# Nanobody substitutions at the surface of a bacterial helix-turn-helix protein

The starting design is a 126-residue nanobody (VHH) modelled against a bacterial helix-turn-helix protein. All structures and effects described here are predicted by computation, and none has been measured. Residues are numbered sequentially along each chain, not by an antibody numbering scheme.

Target sequence: MDKKEKIKQDFGSHLQKLRVSKDLSIRKLASRSNLEYSQVQRIEQGKVNITLSTIHALAEGLEISTAELFTY

Starting nanobody: QVQLQESGGGLVAAGGSLRLSCAASGNLSNLLLMGWYRQAPGKERELVASIETDGTLAYADSVKGRFTISRDNAKNTVYLAMASLKPEDTAVYYCAAILLLPDEDNPGAVKPVPYWGQGTQVTVSS

In silico complex, binder last:
């Protein structure tokens, strides 16, 4: 696996684990984060890199600190 | 590459104090945050405390009021002052640095990359 693909997949996988552990659908997380459903879906699938603002938005939607996104 | 060196762990009686240090070296120009995480046997790694480059702090609920994270930017070192230690604080404590590396193919996008230290054992006896 390409290093660039692994970085995206590692973050996306971990994001999915966090969302599921909070019993949130993709739609619910997207709504809480002020993101589109397709943005969250593609991030979880490891298809896109993200922005700093999206990192903070996801943390807000999950009701966790930014640092909790990176326990992987 | 970023390298992290933890120190300050050990055995301490309940109610006691310890101060952990983590010295970071290498290229830190894209640093988002540094933090302390811990892992007890049979449990998943969890956040203890973090400090973002902009000064934003976070603490796990279980350590609020007892632990303090601080950073010495001149030395690229973060500290965890741990007071009123409990047996439940027993764990391997890991320092981490989270960098946001530029994505060459998509300007404005970033690649989050966590770097981890080797860990330092903290054991709190009852």
């Amino acid at each position: 696996m390409d290093k660039k693909e692994k970085i995206k997949q590692d973050f996306g996988s971990h994001l999915q684990k966090l969302r599921v552990s909070k019993d949130l659908s993709i739609r619910k997380l997207a709504s809480r984060s002020n993101l589109e459903y397709s943005q969250v879906q593609r991030i979880e699938q490891g298809k896109v890199n993200i922005t700093l603002s999206t990192i903070h938005a996801l943390a807000e939607g999950l009701e966790i600190s930014t640092a909790e996104l990176f326990t992987y | 590459q970023v390298q992290l060196q933890e120190s300050g762990g050990g055995l301490v009686a309940a109610g006691g104090s310890l101060r952990l240090s983590c010295a970071a070296s290498g290229n830190l120009s894209n640093l988002l945050l540094m933090g302390w995480y811990r892992q007890a046997p049979g449990k998943e790694r969890e956040l203890v405390a973090s400090i973002e480059t902009d000064g934003t702090l976070a603490y796990a609920d279980s350590v609020k009021g007892r632990f303090t994270i601080s950073r010495d930017n001149a030395k690229n070192t973060v500290y965890l002052a741990m007071a009123s230690l409990k047996p439940e604080d027993t764990a391997v404590y890991y320092c981490a640095a989270i960098l946001l590396l530029p994505d060459e193919d998509n300007p404005g996008a970033v690649k989050p990359v966590p770097y981890w230290g080797q860990g330092t054992q903290v054991t709190v006896s009852s």

Nanobody L32 in CDR1 and I98 and P112 in CDR3 gather around target F70. Nearby, L100 rests on target L52 and I55, and E52 in CDR2 hydrogen bonds to target H56 and T66. CDR3 also pairs its backbone with target I50 through V110, hydrogen bonds to target N49 through D103 and forms a salt bridge to target K4 through D105. Framework residues Y37, L47 and W116 cover target A67, E68 and T71.

Every substitution is in the nanobody. Each design is compared with the parent sequence, the best obtained up to that point.

## The F70 patch and its polar surroundings

L32F with P112K gives a large predicted loss. In the parent, both residues touch target F70, and P112 also meets target F11. The variant has no reliable pose, so its contacts cannot be read. Placing a lysine charge against aromatic rings may be costly, but the two substitutions cannot be judged separately here.

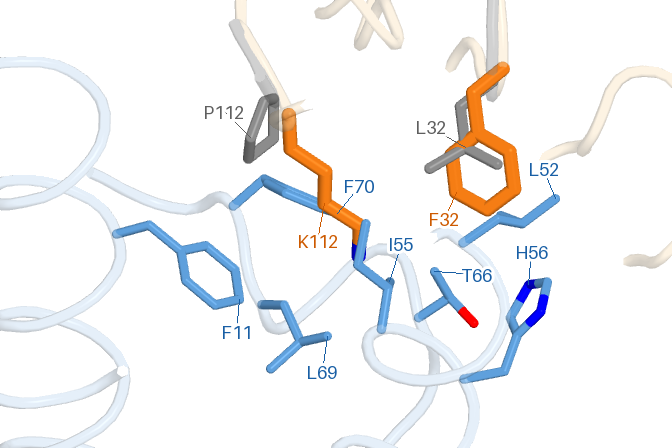
L32F and P112K laid onto the parent's pose near target F11, L52 and F70, with old side chains gray, new ones orange and target residues blue. Here and below, any dashes link polar atoms that lie close in one sampled model; the text follows the consensus of the predictions, so the two can differ.

D103Y is predicted to be deleterious. The tyrosine keeps the aspartate's hydrogen bond to target N49, but nanobody D105 loses its salt bridge to target K4, and V113 and P114 lose contact with target I7 and Y72. An acidic side chain may suit this lysine-rich region better than a bulky neutral one.

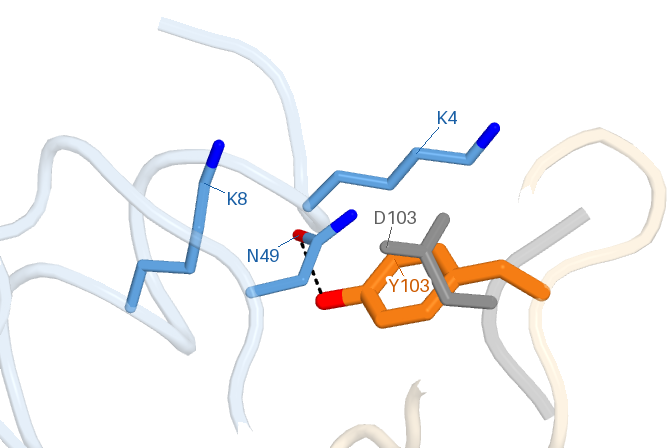
D103Y beside target K4, K8 and N49.

With T56R and I98T, predicted affinity rises, and the design becomes the parent sequence. Nanobody T56 had no consistent contact, whereas the longer arginine reaches target H56, lying against it and forming a hydrogen bond. T98 touches target F70 as the isoleucine did, and nanobody L33 now touches it too. The arginine's reach is a plausible explanation, although neither substitution is tested alone.

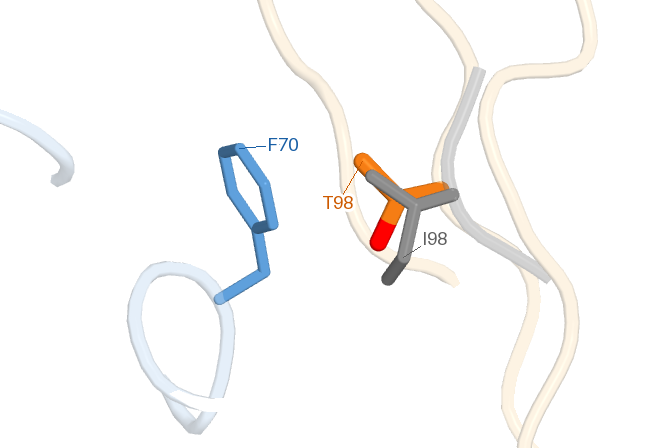
I98T next to target F70.

Combining L32N and R56L ranks far worse. The polar asparagine only grazes target F70, and the leucine at nanobody position 56 has no lasting contact with the target. Nanobody E52 also loses its hydrogen bond to target H56. Nonpolar packing and hydrogen bonding are given up together, and either could contribute.

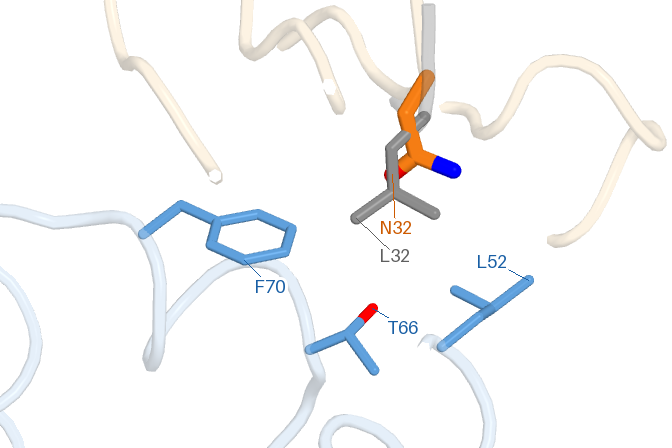
L32N with target L52, T66 and F70.

D103Y, now made in the parent carrying R56 and T98, causes a large fall in predicted affinity. The ring lies against target K4 and keeps the hydrogen bond to target N49, yet the salt bridge from nanobody D105 to K4 disappears again. The repetition suggests that tyrosine here disturbs the neighboring charge pair.

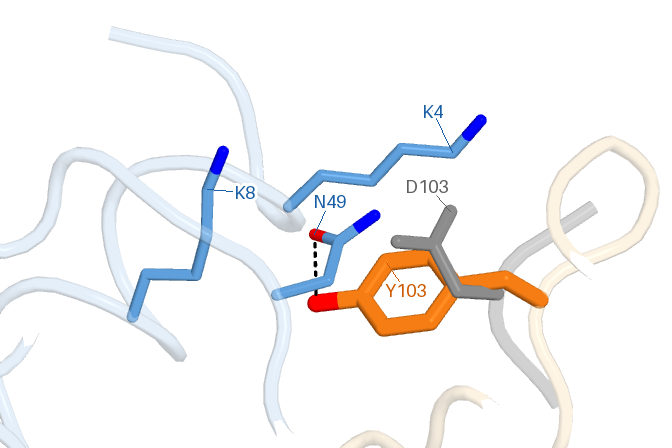
D103Y in the R56/T98 background, near target K4, K8 and N49.

## CDR2 and the H56–T66 face

E52H alone is predicted to destabilize the complex strongly. The parent's glutamate hydrogen bonds to target H56 and T66, while the histidine variant cannot be placed with confidence. Histidine can also form hydrogen bonds, but its rigid ring may not reproduce the reach and geometry of the carboxylate.

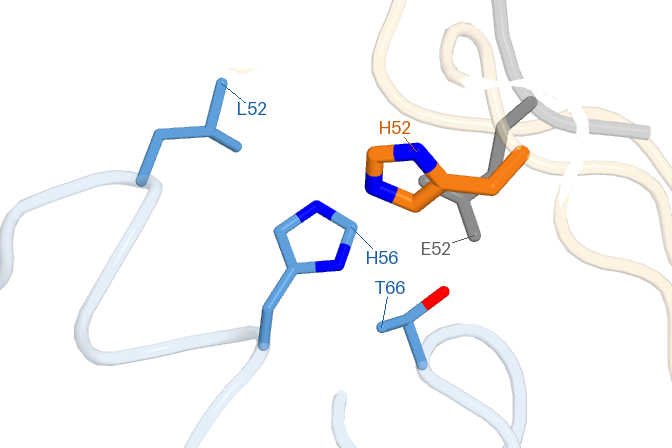
E52H among target L52, H56 and T66.

A design with E52S and P112Y also ranks far worse, and its binding mode is uncertain. Serine is probably too short for the glutamate's bonds to target H56 and T66. Tyrosine puts a large ring where a compact proline met target F11 and F70. Either could account for the result.

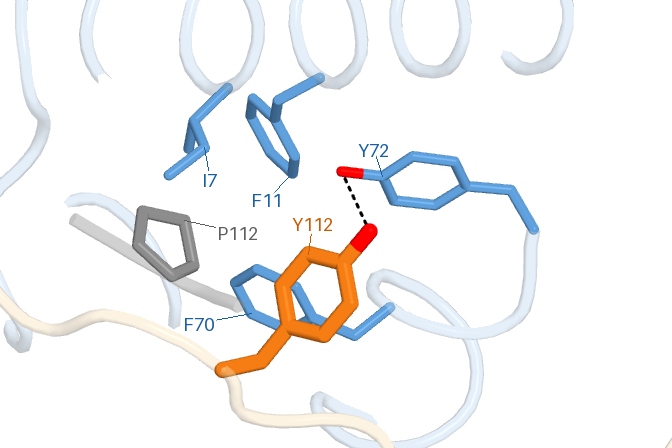
P112Y with target I7, F11, F70 and Y72.

R56N together with P112F produces a large predicted loss, again without a dependable pose. Asparagine lacks the length with which arginine reached target H56. Phenylalanine is chemically suited to target F11 and F70, but it may not fit the proline's space or hold the same loop shape.

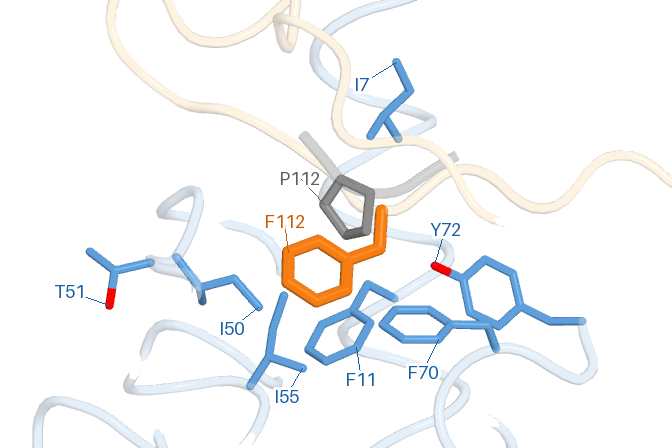
P112F laid onto the parent's pose, near target F11, I50, I55 and F70.

## CDR1 and CDR3 around the hydrophobic patch

L32F on its own is predicted to be beneficial and is carried forward. The leucine touched only target F70, whereas the phenylalanine spans target L52, T66 and F70. This broader nonpolar coverage appears to outweigh the contacts lost, which include nanobody E52's hydrogen bond to target H56 and L100's contact with target L52. The result also points to P112K as the likely problem in the earlier pairing, although the parent differs.

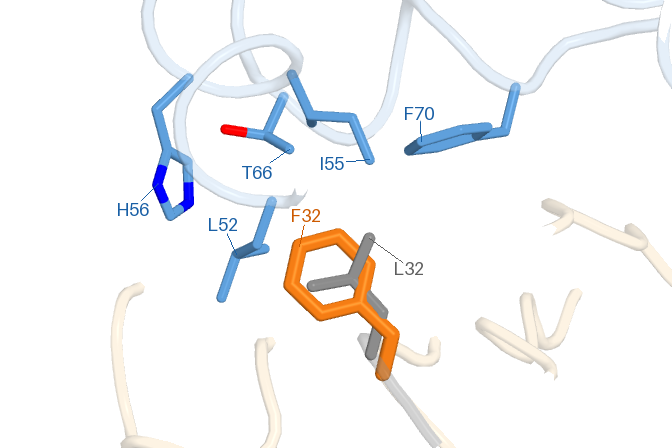
L32F among target L52, I55, H56, T66 and F70.

Predicted affinity falls with T98M and K111H. Methionine touches target F70 as threonine did, and histidine adds target K4 to the lysine's contact with target I7. Nanobody D103 gains a salt bridge to K4, but R56 loses its hydrogen bond to target H56 and L33 leaves F70. Gains at one edge may be offset across the interface.

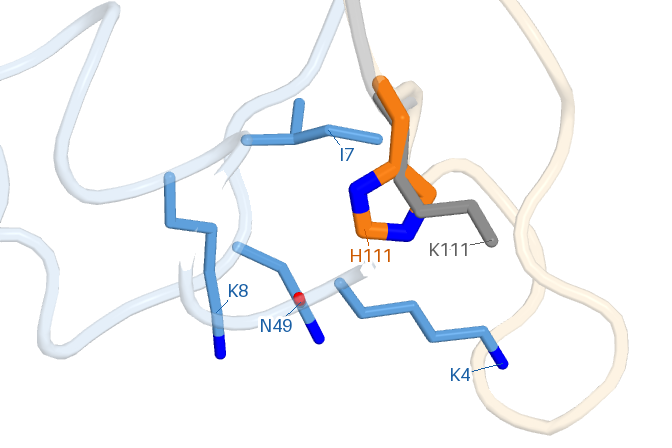
K111H beside target K4, I7, K8 and N49.

T98I with A109G ranks worse than the parent. The restored isoleucine still meets target F70. Glycine gives up the alanine's contact with target N49, only brushes target I50 and T51, and may loosen the loop. Nanobody R56 again loses its hydrogen bond, as it did alongside T98M. The smaller threonine may let the interface settle better, but both comparisons involve a second substitution.

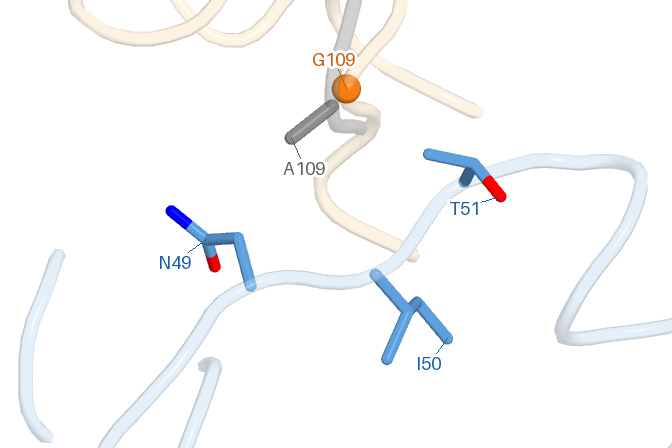
A109G near target N49, I50 and T51.

The pair E52L and L100I is predicted to destabilize the complex. Leucine at nanobody position 52 cannot form the glutamate's hydrogen bond to target T66 and makes only marginal contact. The isoleucine, branched closer to the backbone, largely loses the leucine's hold on target I55. Nanobody F32 gains contact with target I55 and H56, apparently without compensating.

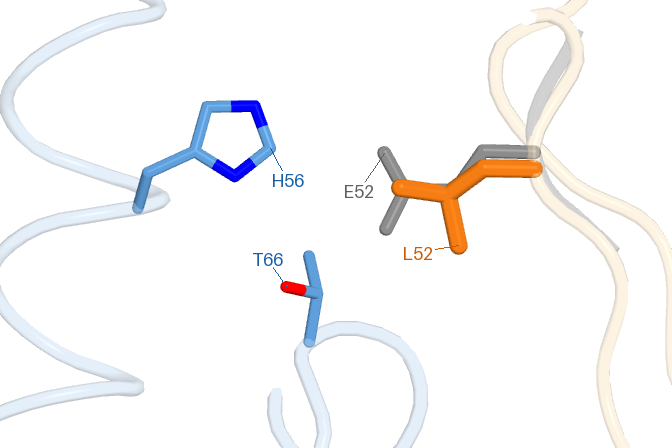
E52L facing target H56 and T66.

T98N and P112S together give a large predicted loss and no well-defined complex. Both parent residues lie against target F70, and the proline also covers target F11. Their replacements are more polar, and serine removes proline's backbone constraint, so poorer packing and a more mobile loop are both plausible.

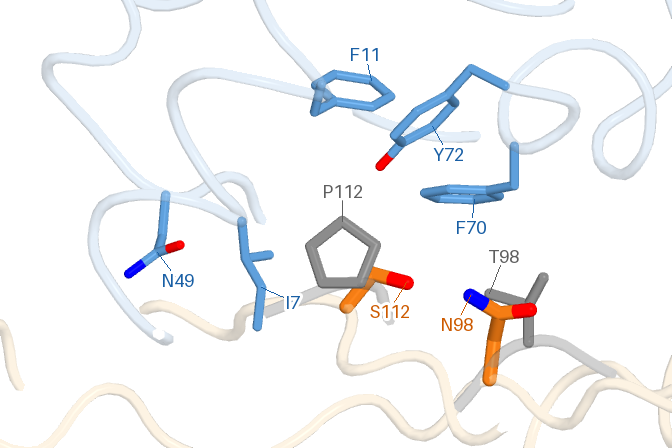
T98N and P112S with target I7, F11, F70 and Y72.

F32T is predicted to be strongly deleterious, and the nanobody no longer adopts a trustworthy pose. A small, partly polar threonine is unlikely to cover target L52, T66 and F70 as the ring did. Together with L32F and the design containing L32N, this suggests that position 32 needs nonpolar bulk.

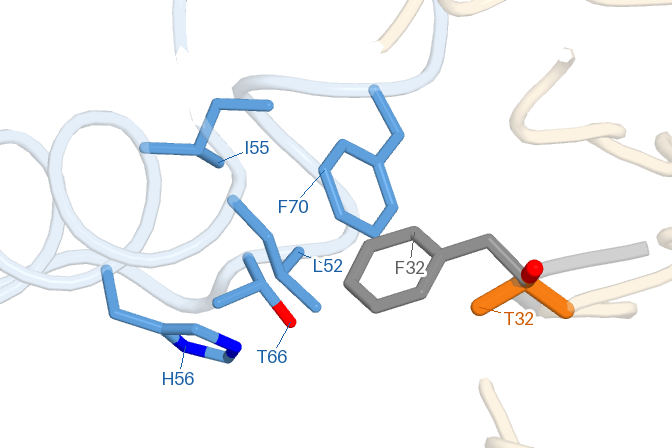
F32T opposite target L52, T66 and F70.

L100M lowers predicted affinity. The methionine keeps the contact with target I55 and extends to target F70, while nanobody P112 gains a backbone hydrogen bond to target Y72. However, nanobody E52 loses its hydrogen bond and packing with target T66. The longer side chain may shift the nanobody at the expense of that anchor.

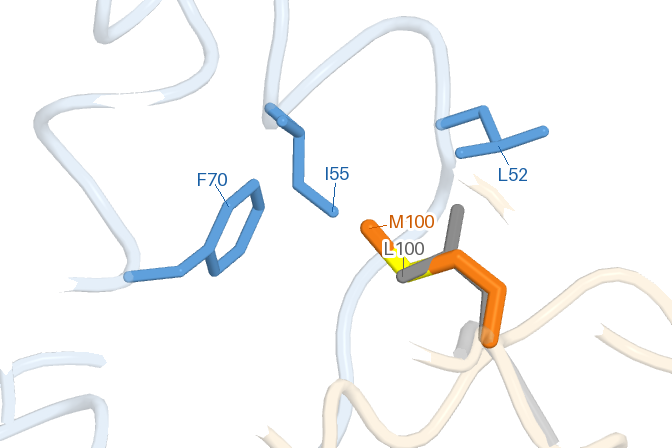
L100M with target L52, I55 and F70.

## CDR3 along the N-terminal helix

K111L with V113L yields a predicted gain and becomes the parent sequence. L111 lies along target K4, I7 and K8, where the lysine touched only I7, and L113 keeps the valine's contact with I7. Nanobody D103 trades its hydrogen bond to target N49 for a salt bridge to K4, and N106 takes up hydrogen bonding to N49. Removing a positive charge beside the target's lysines while packing against their aliphatic stems may help, although the contribution of V113L is not separated.

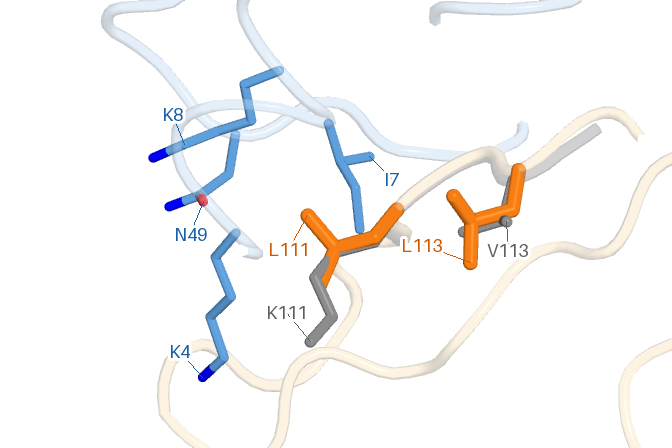
K111L and V113L with target K4, I7, K8 and N49.

With N106H and P112W, predicted affinity falls sharply. Histidine preserves the asparagine's hydrogen bond to target N49. Tryptophan retains the proline's contacts with target F11, I50 and F70, reaches target I55 and hydrogen bonds to target Y72. Elsewhere, nanobody L100 loses I55, L33 loses target T66, and E52 loses its hydrogen bond to T66. The large ring may be displacing established contacts.

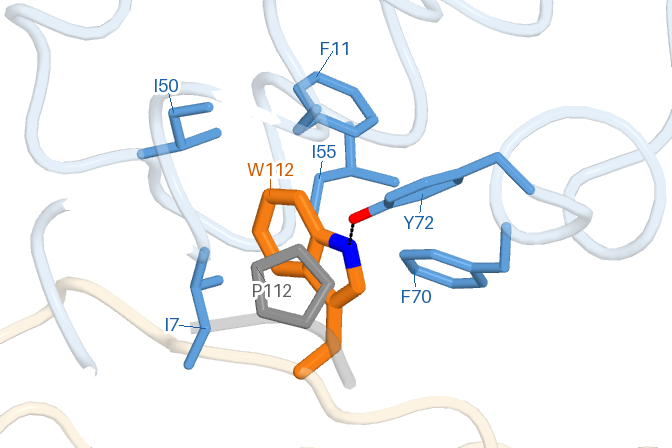
P112W among target F11, I50, I55, F70 and Y72.

L111Y combined with P112F is predicted to be strongly destabilizing. Tyrosine keeps the leucine's contacts and adds a hydrogen bond to target N49. Phenylalanine stays on target F70 but exchanges target F11 and I50 for L52 and I55. Nanobody L100 again loses I55, and L33 loses target T66 and F70. The resemblance to the P112W design suggests crowding at position 112, though L111Y may contribute.

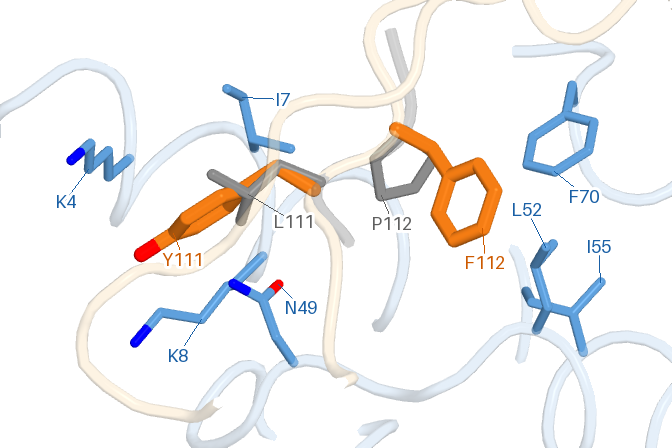
L111Y and P112F near target K4, I7, N49, I55 and F70.

## The interface as a whole

The best design carries L32F, T56R, I98T, K111L and V113L. It ranks far better than the starting nanobody, and its interface is predicted with confidence.

Final nanobody: QVQLQESGGGLVAAGGSLRLSCAASGNLSNLFLMGWYRQAPGKERELVASIETDGRLAYADSVKGRFTISRDNAKNTVYLAMASLKPEDTAVYYCAATLLLPDEDNPGAVLPLPYWGQGTQVTVSS

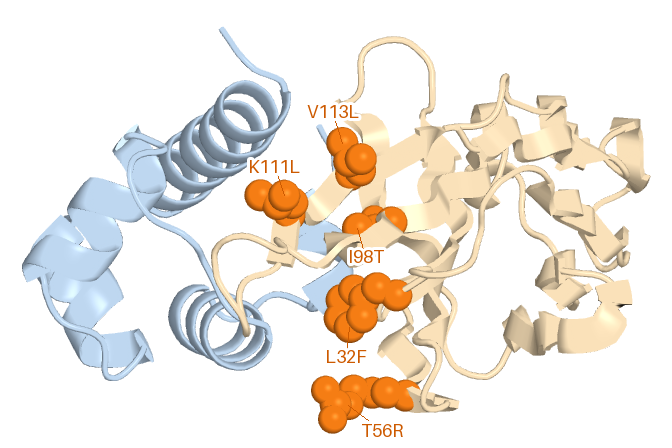
The final complex, with the target pale blue, the nanobody pale orange and side chains that differ from the start as orange spheres.

The predictions favor close nonpolar coverage of target F70 and its neighbors. Nanobody position 32 does best with phenylalanine, the only beneficial substitution tested in isolation, and poorly with small polar residues. Leucine suits position 100 against target I55, and the best design has a compact threonine at 98. Proline is favored at 112 against target F11, I50 and F70. Every design replacing it ranks far worse, although each includes another substitution.

Around this patch, the predictions favor glutamate at nanobody position 52 for target T66 and a long hydrogen-bonding arginine at 56 for target H56. Acidic residues at 103 and 105 suit target K4, and leucines at 111 and 113 suit the helix surface around target I7. The V110 backbone pairing with target I50 and the framework contacts near target A67 and T71 are present in both the starting and final designs.

The changes to avoid are those that reduce nonpolar bulk at 32, remove the acid at 52 or 103, or replace the proline at 112. Larger side chains that add local contacts often rank worse when established contacts are lost elsewhere.